Researcher: A phenylalanine sits among leucines and charged residues on a helical face of our target, the flagellar protein FliJ from a Betaproteobacteria bacterium.

The target sequence is MKPRSCWSVLAKKAKDEEEVAQTAAARARNKVLELQQSRQRMSDLLDDYKQRALAAQSQLQTMAQATNSRQFLLQLQSLVDRVDADLKVALRELEQAKAMLLQATHQRMKMETMQEKDLEAVQKWERQRDQKEMDSLGLTLYNLKA

The starting 70-residue minibinder is SPEDLRSMSIAEFERRFRDNGEEMERALQDFARRSGDIVELLVRLLINAFRSGTIDLEELARLFLMFVPD

This is the structural model for those sequences.
């Protein structure tokens, strides 16, 4: 009696799919981390230039300088808003990738359990067959001596 | 090259900009196009602010290098 190749194939397929899901989750996590770093750097930049703009207002400045400074701050705020939107999407994608990985892990464990049960059944059958053959050989040798 | 821009010191950035500002602006824009939409928007914003006098060359260098990933 041989192990059923279907469980070995299904277990390998489930392991391969789990590895694909692990890679996808890692990529999604890295994207979130990159966006979080960009968001923090841009927020710090925005805060810095808000303070500089306030200081410049307490000193003499031209209308052109004030207009340029205000446009710069508006553009920075727009960029922060863009990064926030991208981060929300990346966080949803990370949660989806984590859910897919959890499903793939459960499937792999299920298929490996079935493979283990099949192997144990085959090994038990082989031990029982070998014992019967040894009992039969011993009886034959005994009869020949006799 | 993009790897040269990532490792550049502020002093080296300023020197290259003084030597050939138009070439350096093109290099920054080319780097930004290869680095993604958010970096491209940031680099355009910084170059425009520099051209208008809102930030100076040292600020341009510092801010660009702040957002270049390791």
């Amino acid at each position: 009696m041989k192990p059923r190749s279907c469980w070995s194939v299904l277990a390998k397929k489930a392991k391969d799919e789990e590895e694909v899901a692990q890679t996808a989750a890692a990529r999604a996590r890295n994207k979130v981390l990159e966006l979080q770093q960009s968001r923090q750097r841009m927020s710090d930049l925005l805060d810095d230039y808000k303070q500089r703009a306030l200081a410049a207002q307490s000193q003499l400045q031209t209308m052109a300088q004030a207009t340029n400074s205000r446009q710069f701050l508006l553009q920075l705020q727009s960029l922060v808003d863009r990064v926030d939107a991208d981060l929300k999407v990346a966080l949803r994608e990370l949660e989806q990738a984590k859910a897919m990985l959890l499903q793939a892990t459960h499937q792999r464990m299920k298929m490996e359990t079935m493979q283990e049960k099949d192997l144990e059944a085959v090994q038990k059958w082989e031990r029982q067959r070998d014992q019967k053959e040894m009992d039969s050989l011993g009886l034959t040798l005994y009869n020949l001596k006799a | 090259s993009p790897e040269d821009l990532r490792s550049m010191s502020i002093a080296e950035f300023e020197r290259r900009f003084r030597d050939n500002g138009e070439e350096m602006e093109r290099a920054l824009q080319d780097f930004a196009r290869r680095s993604g939409d958010i970096v491209e928007l940031l680099v355009r914003l910084l170059i425009n602010a520099f051209r208008s006098g809102t930030i100076d060359l040292e600020e341009l260098a510092r801010l660009f290098l702040m957002f270049v990933p390791d």

How do they meet?

Modeller: The binder's fourth helix lies along target F72, L76, L79 and V83, while the following loop and helix reach Y49, L45 and R41. Every structure and binding effect here is computed, not measured. The starting design is our first baseline.

Researcher: Tell me whether changing binder L to I at position 42 gains or loses affinity.

Modeller: Neither; predicted affinity holds. This fourth-helix residue trades target L79 for M42, apparently one greasy contact for another. The baseline stays.

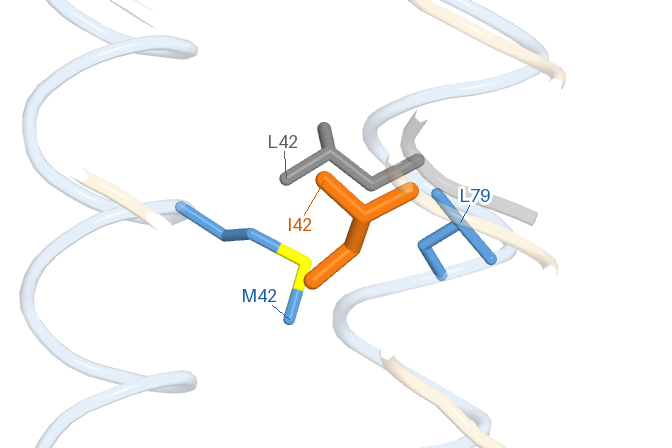
L to I at position 42 near target M42 and L79, with the old side chain gray, the new orange and target residues blue. Throughout, dashed lines are the polar contacts of just the one model drawn; a bond that most other predictions lack is treated as absent in the text.

Researcher: What is the expected outcome of A to L at position 49 with T to Y at position 54?

Modeller: Probably greatly diminished binding. Both originally touch target F72, from helix and loop respectively. The variant cannot be placed reliably, so crowding is only a guess.

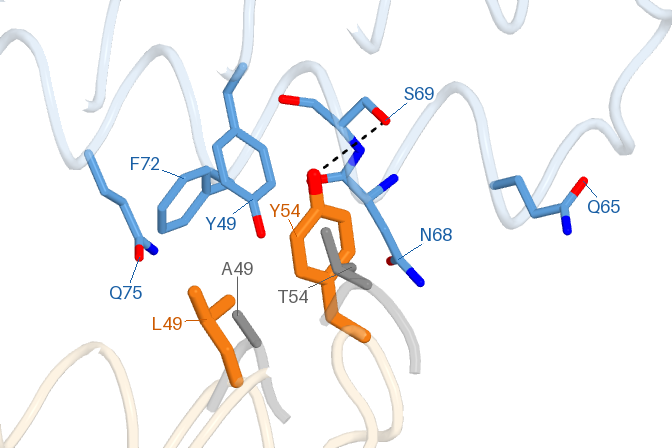
The changes at 49 and 54 near target Y49, N68 and F72.

Researcher: With I to L at position 55 and R to M at position 62, should the binder improve?

Modeller: No, expect no meaningful change. Loop residue 55 adds target F72 to its Y49 contact, and methionine rests against target R52 without arginine's like charge. Binder E59 loses its hydrogen bond to Y49, perhaps offsetting this.

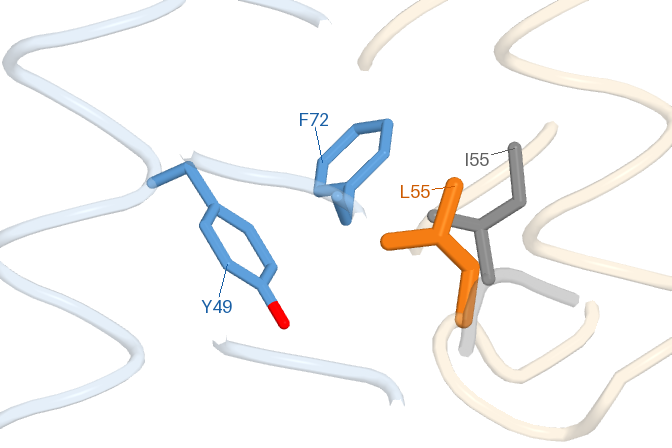
I to L at position 55 beside target Y49 and F72.

Researcher: Does D to K at position 37 with L to I at position 45 gain or lose affinity?

Modeller: It gains greatly in predicted affinity and becomes the baseline. Residue 37 gives up a salt bridge to target R82, while 45 keeps F72 and Q75 and trades L76 for L79. Binder I38 now reaches L79 and I55 reaches F72. Better hydrophobic seating may explain it, but neither change can be credited alone.

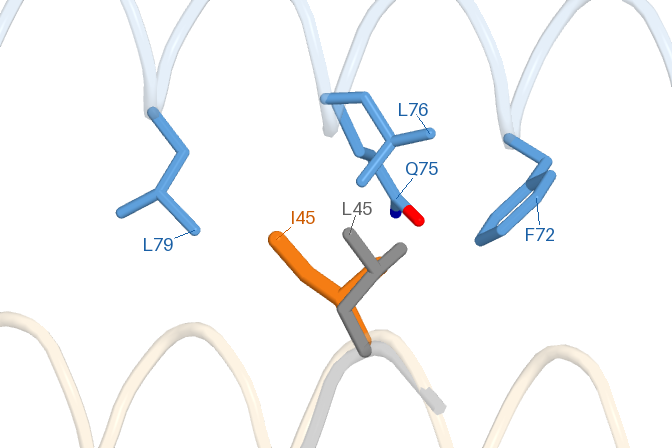
L to I at position 45 among target F72, Q75, L76 and L79.

Researcher: What is expected from Q to R at position 29?

Modeller: Probably unchanged binding. This third-helix position makes no lasting target contact with either side chain.

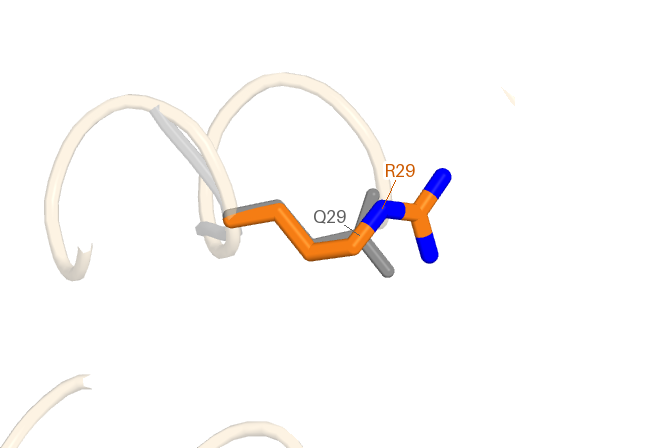
Q to R at position 29, with no target residue near enough to draw.

Researcher: Would I to T at position 45 improve the binder?

Modeller: No, expect a decline. Threonine keeps target F72 and Q75, but both it and binder I38 lose L79. It is branched like isoleucine, yet probably too short and polar here.

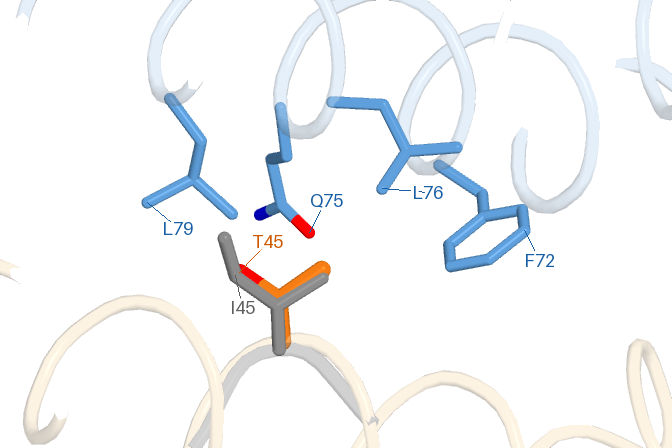
I to T at position 45 among target F72, Q75, L76 and L79.

Researcher: Tell me how L to V at position 46 affects affinity.

Modeller: It loses predicted affinity. Leucine only grazes target F72, but the shorter valine has no stable contact, and binder S52 leaves target N68. Even this peripheral side chain may help seat the helix.

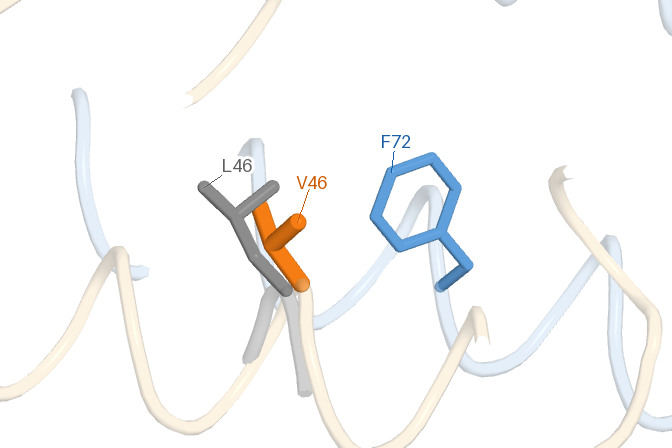
L to V at position 46 near target F72.

Researcher: What is the expected outcome of I to Y at position 38 with L to I at position 42?

Modeller: Probably unchanged binding. Tyrosine keeps target L79 and V83, drops R82, adds L35 and M42, and hydrogen-bonds to D86, which also pairs with binder K37. Residue 42 stays against L79. The extra contacts bring no evident benefit, so the baseline stands.

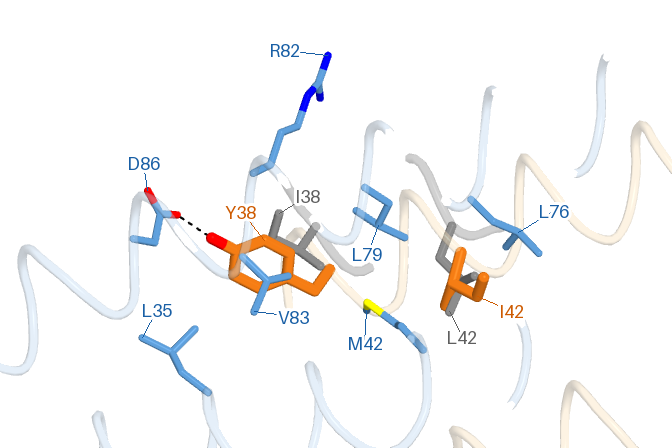
The changes at 38 and 42 near target M42, L79, V83 and D86.

Researcher: If we introduce I to M at position 45, should we expect improvement?

Modeller: No, expect a steep decline. Methionine adds target L76 to isoleucine's partners, but binder I38 loses L79 and I55 loses F72. A long, flexible chain may unsettle its neighbours, suggesting that shape matters as well as greasiness.

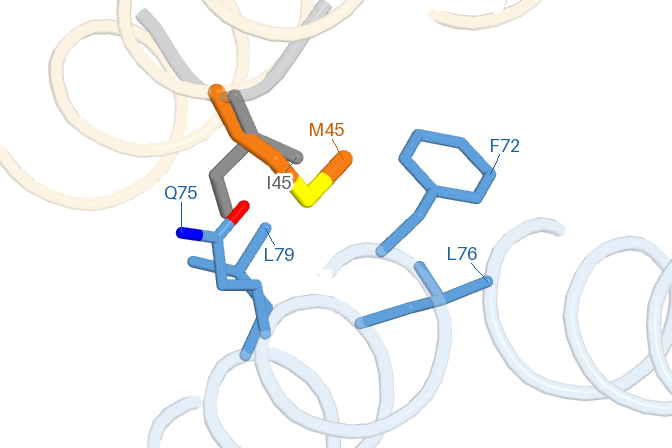
I to M at position 45 among target F72, Q75, L76 and L79.

Researcher: Does I to S at position 55 gain or lose affinity?

Modeller: It loses heavily in the prediction. Isoleucine lies against the rings of target Y49 and F72; with serine, no dependable binding arrangement emerges. This loop position likely needs hydrophobic bulk.

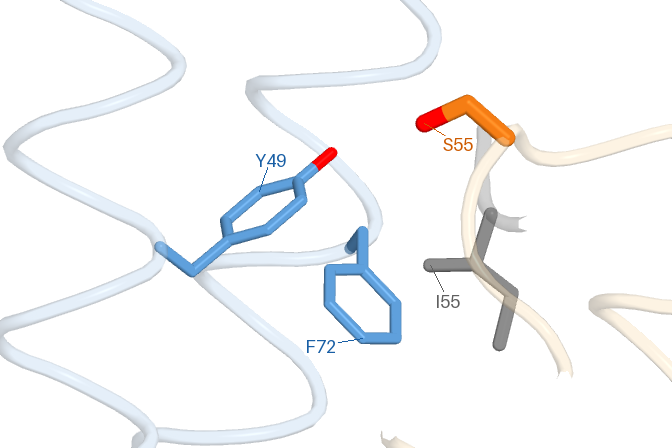
I to S at position 55 with target Y49 and F72.

Researcher: What is expected from R to K at position 62?

Modeller: Probably unchanged binding. Arginine in the fifth helix sits near the like charge of target R52, while lysine makes no persistent contact. That repulsion seems to cost little.

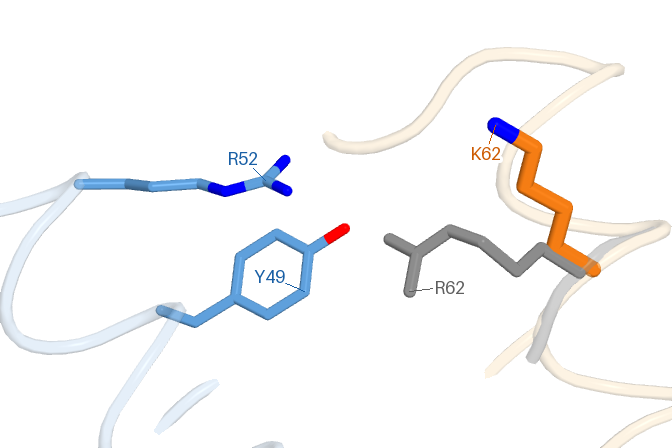
R to K at position 62 near target Y49 and R52.

Researcher: Would L to Y at position 41 with S to Y at position 52 be an improvement?

Modeller: No, expect a decline. Residue 41 keeps target L79 and adds a hydrogen bond to R82; residue 52 stays against N68 and adds a backbone hydrogen bond. These contacts do not explain the loss, and neither change is isolated.

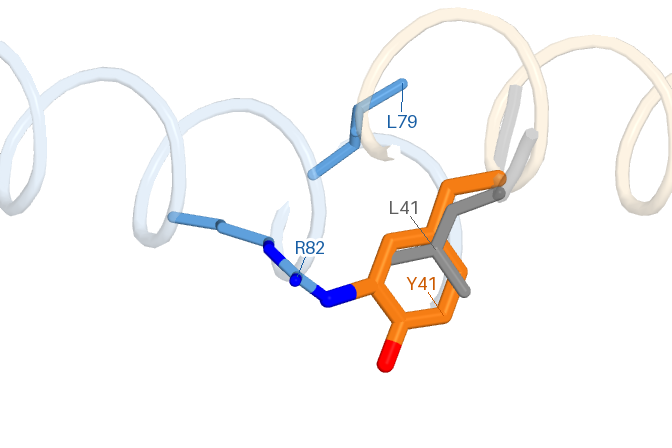
L to Y at position 41 beside target L79 and R82.

Researcher: Tell me whether P to S at position 69 gains or loses affinity.

Modeller: It gains predicted affinity and becomes the baseline. Proline in the binder's tail has no regular partner, whereas serine's backbone hydrogen-bonds to target R41. Binder R62 gains a salt bridge to D48, L42 reaches target L45 and T54 reaches N68, though E59 releases Y49 and R52. A more flexible tail may let the binder resettle.

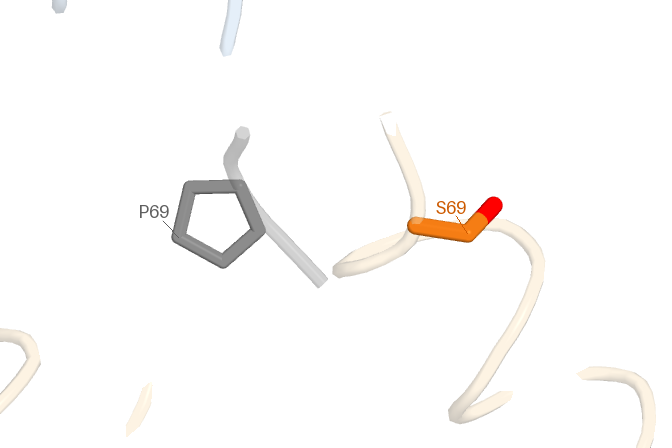
P to S at position 69, with the old binder overlaid on the new pose.

Researcher: What is the expected outcome of T to Y at position 54 alone?

Modeller: Probably unchanged binding, so threonine stays. Tyrosine keeps target N68 and F72, adds Y49 and hydrogen-bonds to target S69. Binder E59 regains its partners, but I55 loses F72 and L42 loses target L45, so the exchanges may cancel.

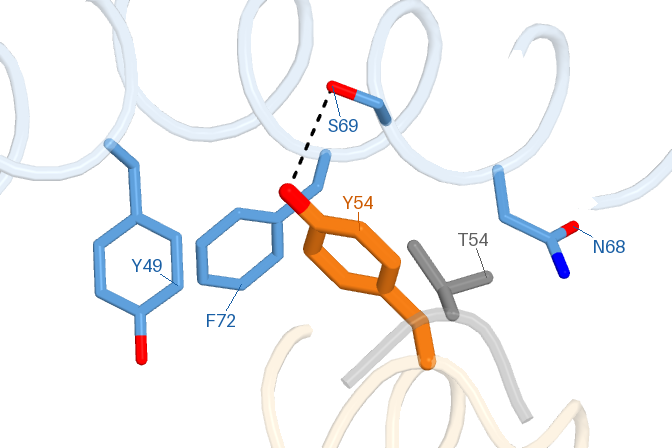
T to Y at position 54 among target Y49, N68, S69 and F72.

Researcher: If we introduce S to W at position 69, should the binder improve?

Modeller: No, expect a decline. The backbone bond to target R41 disappears, tryptophan finds no lasting partner, and binder I55 loses F72. Bulk, like proline's rigidity, may keep the tail from settling.

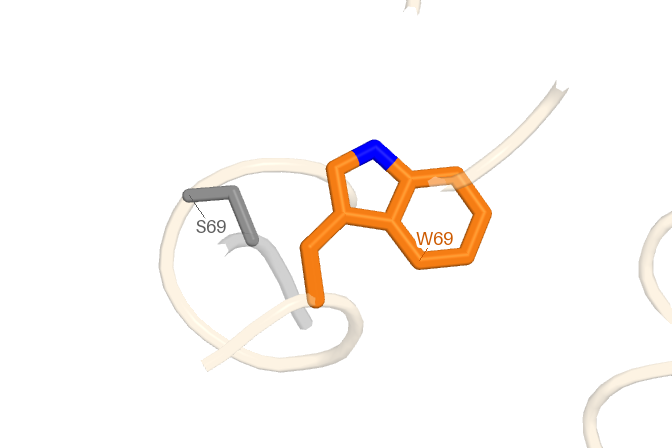
S to W at position 69, with the old binder overlaid on the new pose.

Researcher: Does D to P at position 70 gain or lose affinity?

Modeller: It gains predicted affinity and becomes the baseline. The terminal aspartate's salt bridge to target R41 gives way to a glancing touch, while binder M66 gains target L45 and L41 leaves R82. The added hydrophobic contact may help, though the explanation is incomplete.

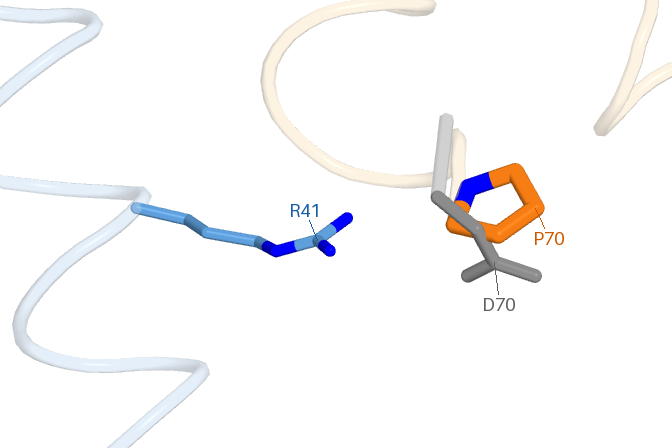
D to P at position 70 beside target R41.

Researcher: What is expected from I to V at position 38 with A to L at position 49?

Modeller: Probably greatly diminished binding. Valine keeps target V83 but loses L79. Residue 49 still touches F72, yet binder T54 loses that ring and I45 loses L76 and L79. Leucine at 49 appears in both this and the earlier poor pairing, suggesting crowding, but it is never tested alone.

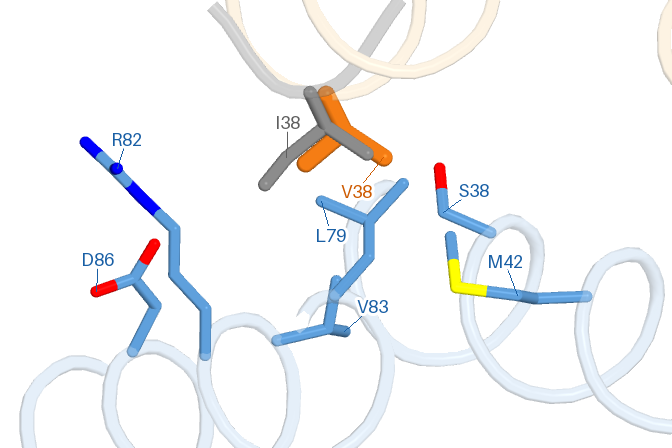
I to V at position 38 near target M42, L79 and V83.

Researcher: Which design is best overall, and what does this target want?

Modeller: The best carries D to K at position 37, L to I at position 45, P to S at position 69 and D to P at position 70. It is predicted to bind far better than the start, with a confidently modelled interface.

Its sequence is SPEDLRSMSIAEFERRFRDNGEEMERALQDFARRSGKIVELLVRILINAFRSGTIDLEELARLFLMFVSP

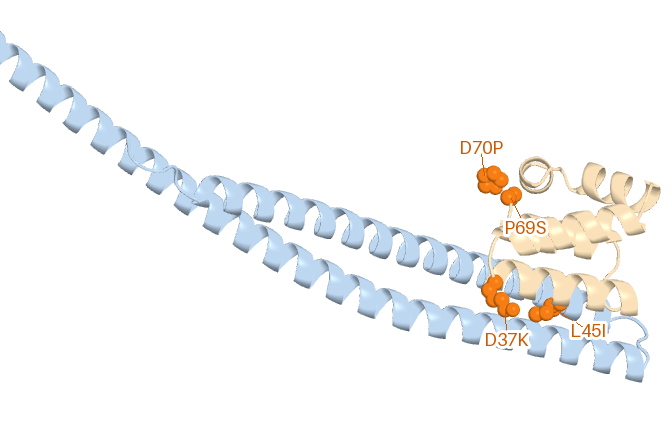
The final complex, with the target pale blue, the binder pale orange and changed side chains as orange spheres.

Modeller: The predictions favor hydrophobic coverage of target F72 and L79. Binder position 45 spans both and prefers isoleucine to threonine or methionine. Position 55 needs a substantial hydrophobe, and 46 does better with leucine than valine. A small alanine at 49 looks safest, while I38, L41 and L42 cover L79.

Further along, binder L63, M66 and F67 cover target L45 and M42, and a small serine at 69 allows a backbone bond to R41. The predictions argue against shrinking the hydrophobic anchors or putting bulk at 69. Extra hydrogen bonds and salt bridges are no guarantee: two of the modelled gains come while giving up a salt bridge at the changed residue.